# Shaping a nanobody against a Clostridium DUF960 protein

The target is a DUF960 domain-containing protein from Clostridium, and the binder is a 115-residue nanobody.

Target sequence: MVSRQVNEIVPVEIQILMWNMIDELKLKIELDYLQIFRLKKKEDKVIIEHEQEVPPYKEQYELHEDNISIEHDIKIYVIDSIDYSTMILSSEY

Starting design: QLQLVESGGGLVQAGGSMRLSCAASRNINIYWMGWHRQAPGKQRELVAKINEYLTAYADSVKGRFTISRDNTKNTVYLQMNSLKVEDTAVYYCAAKFYGRPDYYWGQGTQVTVSS

The predicted pose of the binder on its target:
């Protein structure tokens, strides 16, 4: 599930990329219940940082698709529950 | 069966440039393509990887190395600028399939940076 605020400010393409990053991480290590994403705008590029605390994981990616952008930096949580995962802004937590 | 055909490599002076390429025999279900390197006595480490939307680089090469893809998405290139002696290693093309944890590896190509 994706919050209304995430849907309003995070391009759908980036939302899909974040879900894919979690799915791919699950193949390598145990997922933490909390996945942290930081979307940063640097020099007209979008940087996506994906992190979890336990076990430690942190990776940084550059979006090379020029027609997908963000207006400002955004911090996003994906929180695992028993029934489903929820993508929200960190301010919504 | 996936085949990764690497080209490039060789000897270059510090401060110089070199370009590696890697062609995959097929593009079905490949999530990442990229390069890893292994220097003598060290573990293999990621250098750069690319998919349809994303790139990622090791901190040691950011700003100096650029990974790119051709229009067919079967070939990746690693442009290596401002080369340093510590970049000396065997560079392996790697492909990671979507939904699988393991990487497929090329044969590797030696890059030697002399001072």
């Amino acid at each position: 599930m994706v919050s209304r605020q995430v849907n309003e400010i995070v391009p759908v393409e980036i939302q899909i990329l974040m879900w894919n990053m979690i799915d791919e991480l699950k193949l390598k290590i145990e997922l933490d219940y909390l996945q942290i994403f930081r979307l940063k705008k640097k020099e007209d590029k979008v940087i996506i940082e994906h992190e979890q605390e336990v076990p430690p994981y942190k990776e940084q990616y550059e979006l090379h698709e020029d027609n997908i952008s963000i207006e400002h930096d955004i911090k996003i949580y994906v929180i695992d529950s028993i029934d489903y995962s929820t993508m929200i802004l960190s301010s919504e937590y | 069966q996936l085949q990764l055909v690497e080209s490039g490599g060789g000897l270059v002076q510090a401060g110089g440039s070199m370009r590696l390429s890697c062609a995959a025999s097929r593009n079905i279900n490949i999530y990442w393509m990229g390069w890893h390197r292994q220097a003598p006595g060290k573990q293999r480490e990621l250098v750069a990887k690319i998919n349809e939307y994303l790139t990622a680089y090791a901190d040691s090469v950011k700003g100096r190395f650029t990974i790119s893809r051709d229009n067919t998405k079967n070939t990746v290139y690693l442009q290596m600028n401002s080369l340093k002696v510590e970049d000396t290693a065997v560079y392996y093309c790697a492909a990671k399939f979507y939904g699988r944890p393991d990487y497929y590896w090329g044969q590797g190509t030696q890059v030697t940076v002399s001072s």

All structures and outcomes here are computed predictions rather than measurements. Residues are numbered sequentially along each chain, without an antibody numbering scheme.

The nanobody leans mostly on its second binding loop, CDR2. Its Y53 and T55 form backbone-to-backbone hydrogen bonds with target H64 and E62, while L54 rests among target L17, M21, Y61 and L63. In CDR1, Y31 meets target E24 and W32 meets target Y61. From CDR3, K96 forms a salt bridge with target E24.

Each round makes substitutions in the working design, the best nanobody so far.

## Round 1: N51H and G99M

Calculations indicate that N51H with G99M strongly disfavors complex formation. N51 and G99 originally make backbone hydrogen bonds to target H64 and E24. Larger side chains might disturb those loops, but the variant has no reliable pose to check.

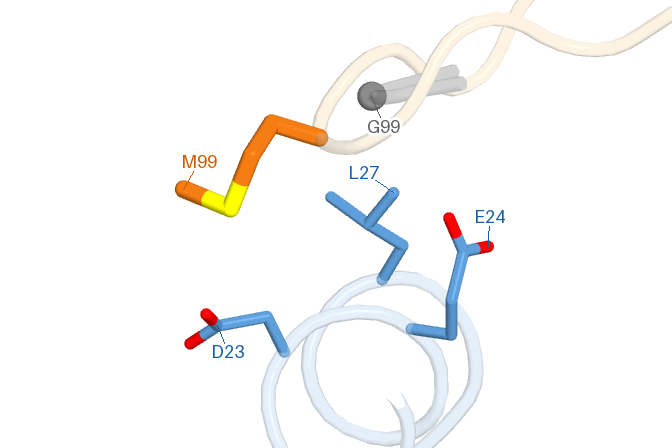
G99M near target D23, E24 and L27, with the old side chain gray, the new one orange and target residues blue. These views use one predicted model apiece and draw its polar contacts as dashes; the text follows the consensus of the predictions, so the two can differ.

## Round 2: Y31L and L54I

With Y31L and L54I, the complex is predicted to form far less readily. The pair removes an aromatic ring from beside target E24 and reshapes the side chain facing target L17 and M21. No convincing placement emerges, leaving the cause open.

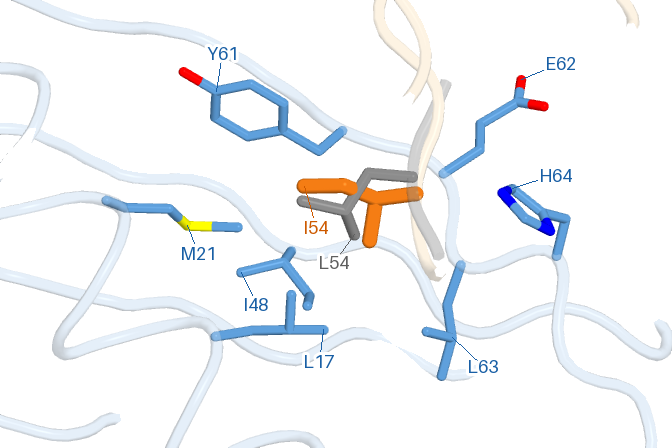
L54I among target L17, M21, Y61 and L63.

## Round 3: I50Q and N51T

Should I50Q and N51T be made, recognition is expected to deteriorate. Polar Q50 only grazes target H64, where isoleucine packed, and binder positions 51 and 54 lose their backbone hydrogen bonds to it. A new bond from binder T55 to that histidine apparently cannot compensate.

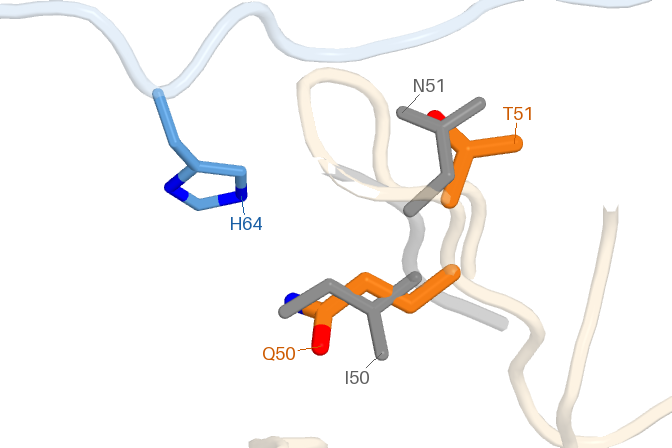
I50Q and N51T beside target H64.

## Round 4: K96R and Y98P

Checked in silico, K96R with Y98P looks like a wash. Arginine preserves the positive charge and the salt bridge to target E24, which position 98 hardly reaches either way. Binder K49 gains a salt bridge to target E59 but nears the like-charged target K28, and some packing disappears elsewhere. The pair is not kept.

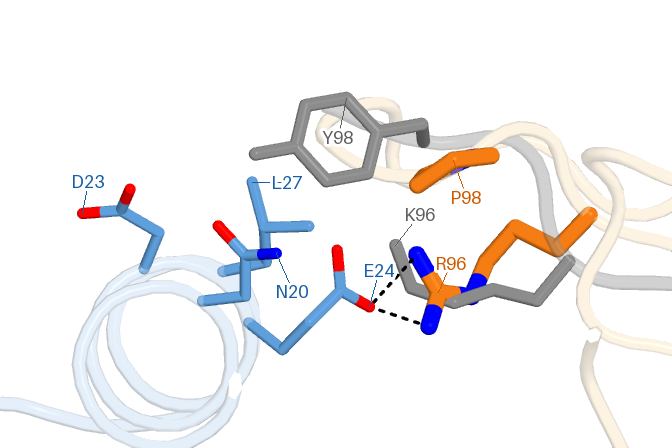
K96R and Y98P near target N20, D23, E24 and L27.

## Round 5: Y31F and L54I

The predicted effect of Y31F with L54I is highly unfavorable for binding. F31 keeps target E24 and adds N20. I54, branching closer to the backbone than leucine, trades target M21 for E62 and loses its hydrogen bond to target H64. Poorer coverage of the hydrophobic methionine may contribute.

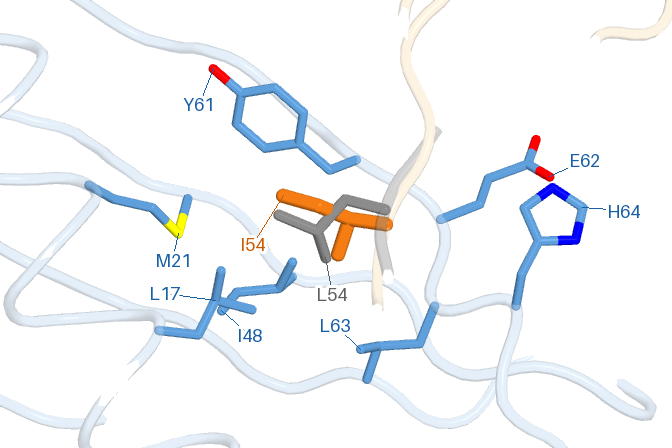
L54I with target M21, E62, H64 and their neighbors.

## Round 6: K49L and T55Y

In this binder, K49L with T55Y sharply reduces predicted binding. K49 starts with only a glancing contact to target Y61, whereas T55 pairs with the backbone of target E62. Without a dependable pose, the lost charge and the bulky new ring both remain suspects.

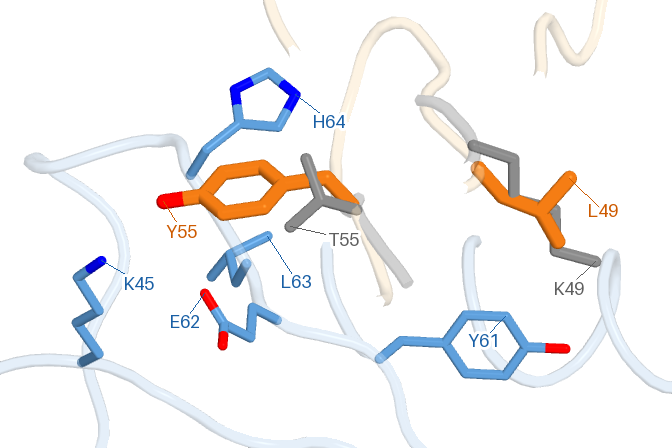
T55Y and K49L laid onto the earlier design's pose, near target Y61, E62 and H64.

## Round 7: Y53G and R100L

Calculations show Y53G with R100L heavily disfavoring the complex, and its geometry becomes uncertain. R100 is peripheral, but Y53 lies against target L17, E65 and I68. Glycine removes that side chain and adds flexibility, which plausibly loosens CDR2.

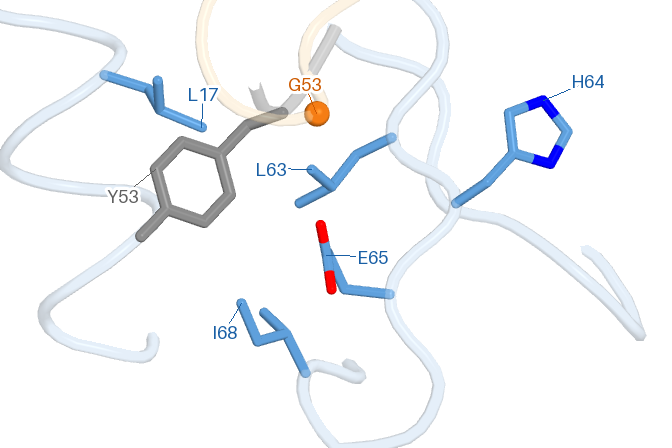
Y53G beside target L17, E65 and I68.

## Round 8: I50L and E52H

After I50L and E52H, the modelled complex forms less readily. H52 retains the hydrogen bond to target H64, which needs only its backbone. However, L50 and binder T55 both slip off that histidine, suggesting a looser fit around it.

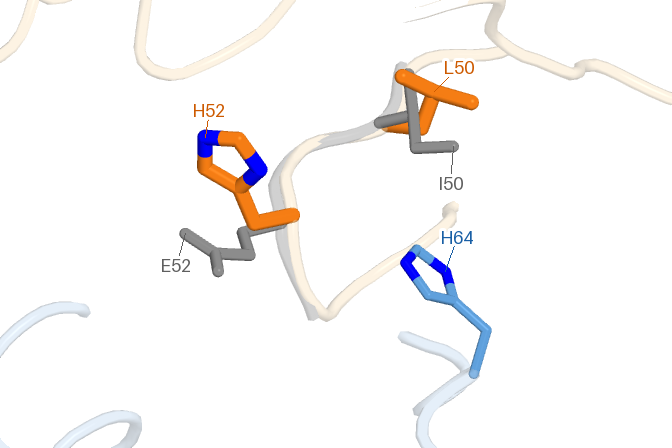
E52H and I50L around target H64.

## Round 9: Y31S and L54V

If Y31S and L54V are made, predicted recognition deteriorates badly. Both side chains shrink, probably leaving less to cover target E24 and the hydrophobic patch around target L17 and M21. The new contacts cannot be assigned with confidence.

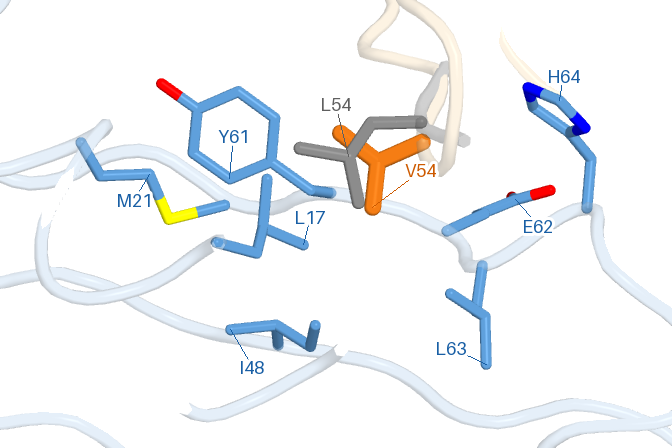
L54V facing target L17, M21, Y61 and L63.

## Round 10: W32S and Y98W

In silico, W32S with Y98W looks like a major downgrade. Serine gives up the ring that rests on target Y61, while tryptophan adds bulk at a position that only skims target E24. Lost aromatic packing is a reasonable guess, though no trustworthy pose supports it.

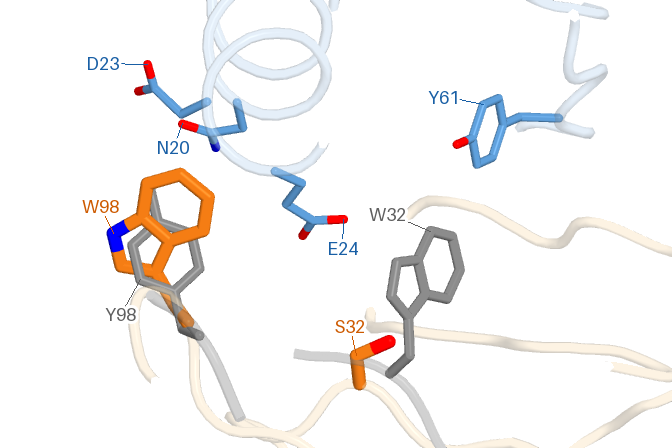
Y98W and W32S with target N20, D23, E24 and Y61.

## Round 11: T55R and Y57G

The computed effect of T55R with Y57G is favorable for binding. R55 preserves the backbone pairing with target E62 and adds packing and a salt bridge to the same glutamate. G57 surrenders only a faint contact there. Charge pairing is a likely explanation, although the substitutions are not tested separately. Both enter the working design.

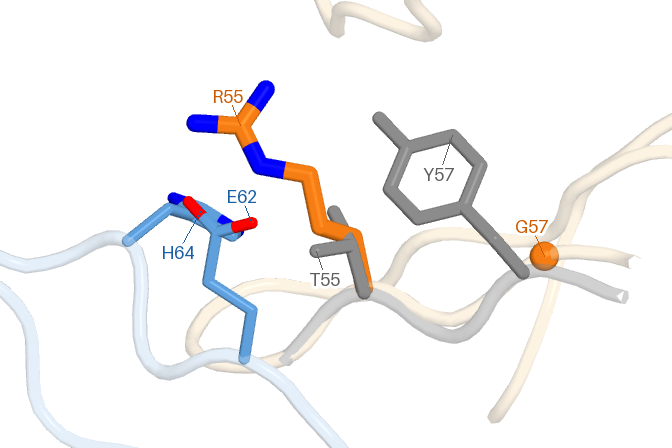
T55R and Y57G beside target E62 and H64.

## Round 12: L54I and F97G

In the updated binder, L54I with F97G reduces predicted binding. I54 keeps all of leucine's packing partners and adds target E62, while position 97 stays marginal. Binder Y31 leaves target E24 as binder W32 reaches it. These contacts do not clearly explain the decline.

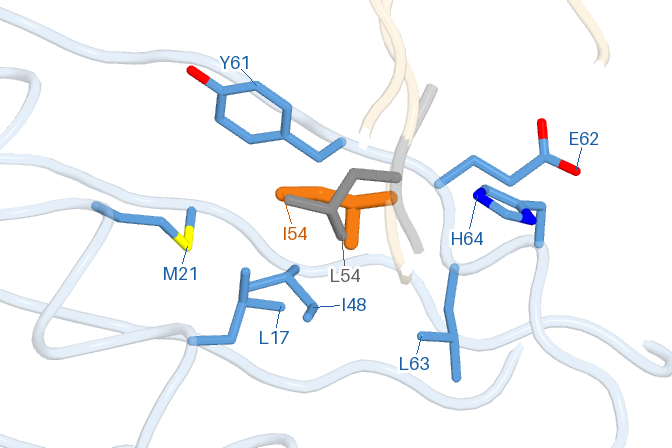
L54I amid target L17, M21, Y61, E62 and L63.

## Round 13: Y31H and Y53R

Calculations indicate that Y31H with Y53R disfavors complex formation. H31 gains a hydrogen bond to target E24, and R53 a salt bridge to target E65. Yet position 53 leaves target I68, and binder G99 loses its bond to target E24. The new polar pairs may not repay the cost of shedding water.

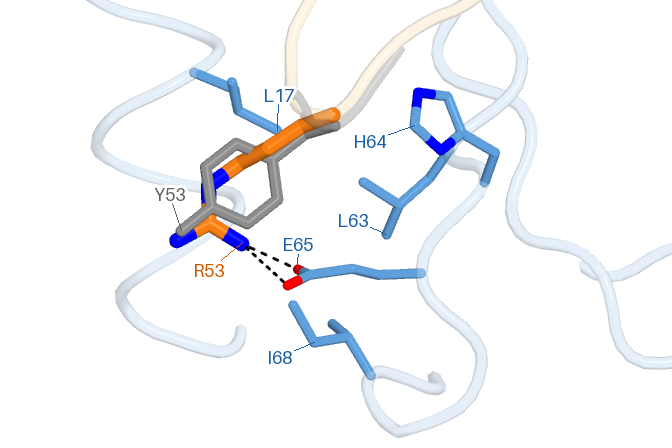
Y53R near target L17, E65 and I68.

## Round 14: W32Y and R55H

With W32Y and R55H, the complex is expected to form much less readily. The smaller ring at 32 no longer rests on target Y61. H55 still hydrogen-bonds to target E62, but histidine is mostly neutral and the salt bridge disappears. Either loss could matter.

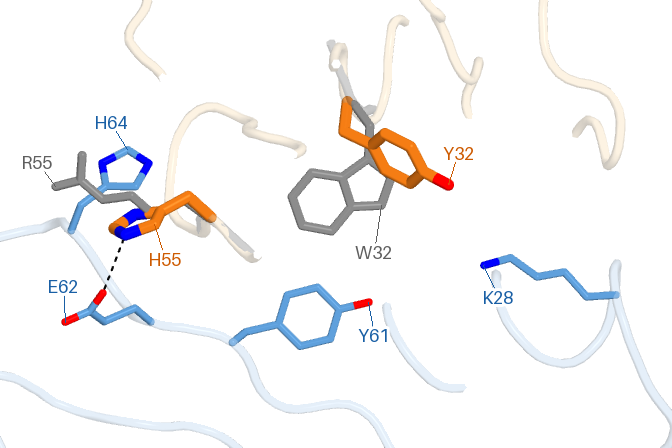
R55H and W32Y with target K28, Y61, E62 and H64.

## Round 15: Y53H and L54E

Should Y53H and L54E be introduced, recognition is predicted to fall steeply. Both original residues touch target L17, and L54 also covers target M21, Y61 and L63. Burying a negative charge there is probably costly, though the variant finds no credible pose.

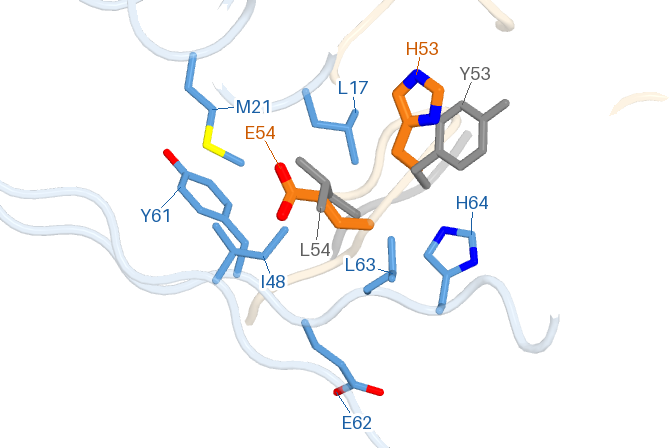
Y53H and L54E laid onto the earlier design's pose, near target L17, M21, Y61 and L63.

## Round 16: L54M and Y98L

Checked computationally, L54M with Y98L looks like a large downgrade. Flexible methionine reaches the same hydrophobic partners as leucine, and position 98 remains peripheral. Binder Y53 loses its packing against target E65 and I68, but the size of the drop is hard to explain from contacts.

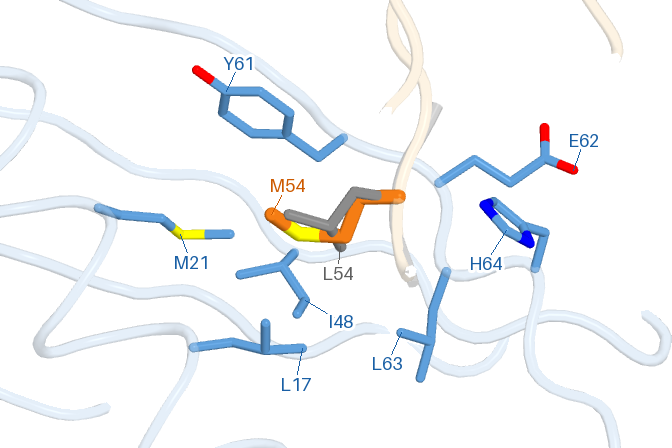
L54M among target L17, M21, Y61 and L63.

## Round 17: L54I and R55S

The modelled effect of L54I with R55S is very unfavorable for binding. I54 loses target M21. Short, neutral serine keeps the backbone pairing with target E62 but neither the salt bridge nor the packing. Binder E52 and Y53 also shed contacts, suggesting that the disturbance spreads along CDR2.

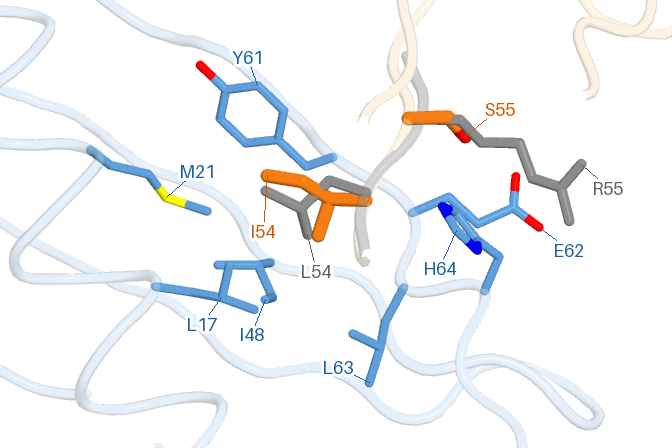
L54I and R55S near target M21, E62 and H64.

## Round 18: Y53L and A56K

In this binder, Y53L with A56K boosts predicted binding. L53 keeps its backbone bond to target H64 and exchanges target I68 for E13 and L63, so touching that isoleucine seems dispensable. K56 still lies against target Y61, and its long, charged side chain adds a salt bridge to target E59 and a hydrogen bond to the backbone of target Q60. Either substitution could drive the gain, and both are carried forward.

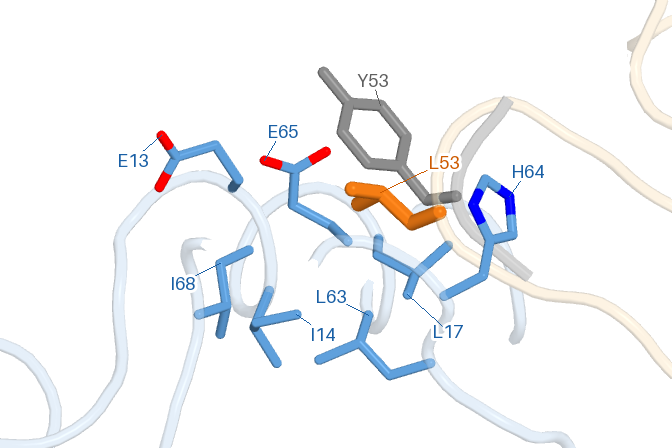
Y53L with target E13, L17, L63, E65 and I68.

## Round 19: Y31W and L54I

Calculations indicate that Y31W with L54I favors complex formation. Where tyrosine met only target E24, the broader tryptophan also spans target L17, N20 and M21. I54 gives up target M21, I48 and L63 while gaining E62. Every earlier pair containing L54I fared worse, so W31 may be covering surface that isoleucine vacates, or simply outweighing its cost. Both substitutions are kept.

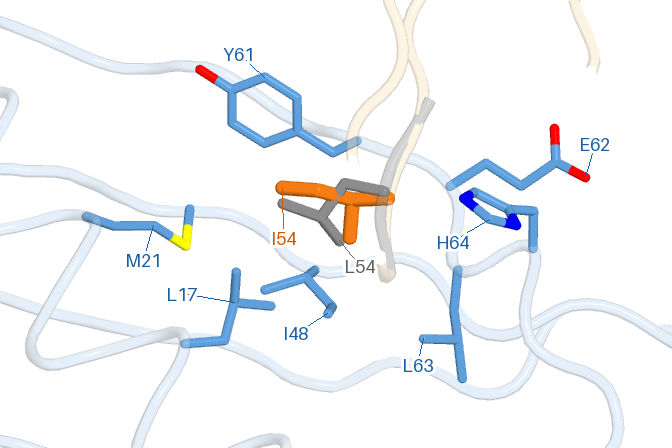
L54I beside target L17, M21, I48, Y61, E62 and L63.

## The final design

The best design overall carries Y31W, Y53L, L54I, T55R, A56K and Y57G, and is predicted to bind far better than the starting nanobody.

Final sequence: QLQLVESGGGLVQAGGSMRLSCAASRNINIWWMGWHRQAPGKQRELVAKINELIRKGADSVKGRFTISRDNTKNTVYLQMNSLKVEDTAVYYCAAKFYGRPDYYWGQGTQVTVSS

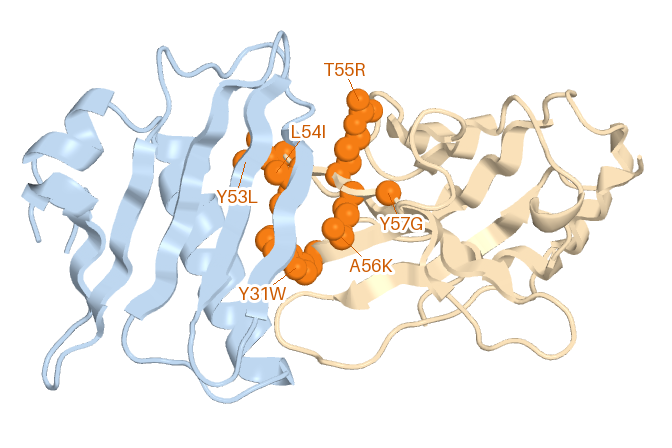
The final complex, with the target pale blue, the binder pale orange and side chains that differ from the start as orange spheres.

## What this target wants

The predictions favor a CDR2 that pairs its backbone with target E62 and H64 and offers long, positive side chains to nearby glutamates: R55 for target E62 and K56 for target E59. In CDR3, either lysine or arginine at 96 maintains the bridge to target E24.

They also favor hydrophobic cover around target L17 and M21, with tryptophan at binder position 31, leucine at 53, and leucine or isoleucine at 54, the latter succeeding only alongside W31. Binder W32 on target Y61 and binder I50 on target H64 look worth preserving.

The predictions count against glycine at 53, charge at 53 or 54, serine at 31 or 32, and giving up the salt bridge at 55. Since every substitution comes with a partner, these preferences are best supported in the combinations tried.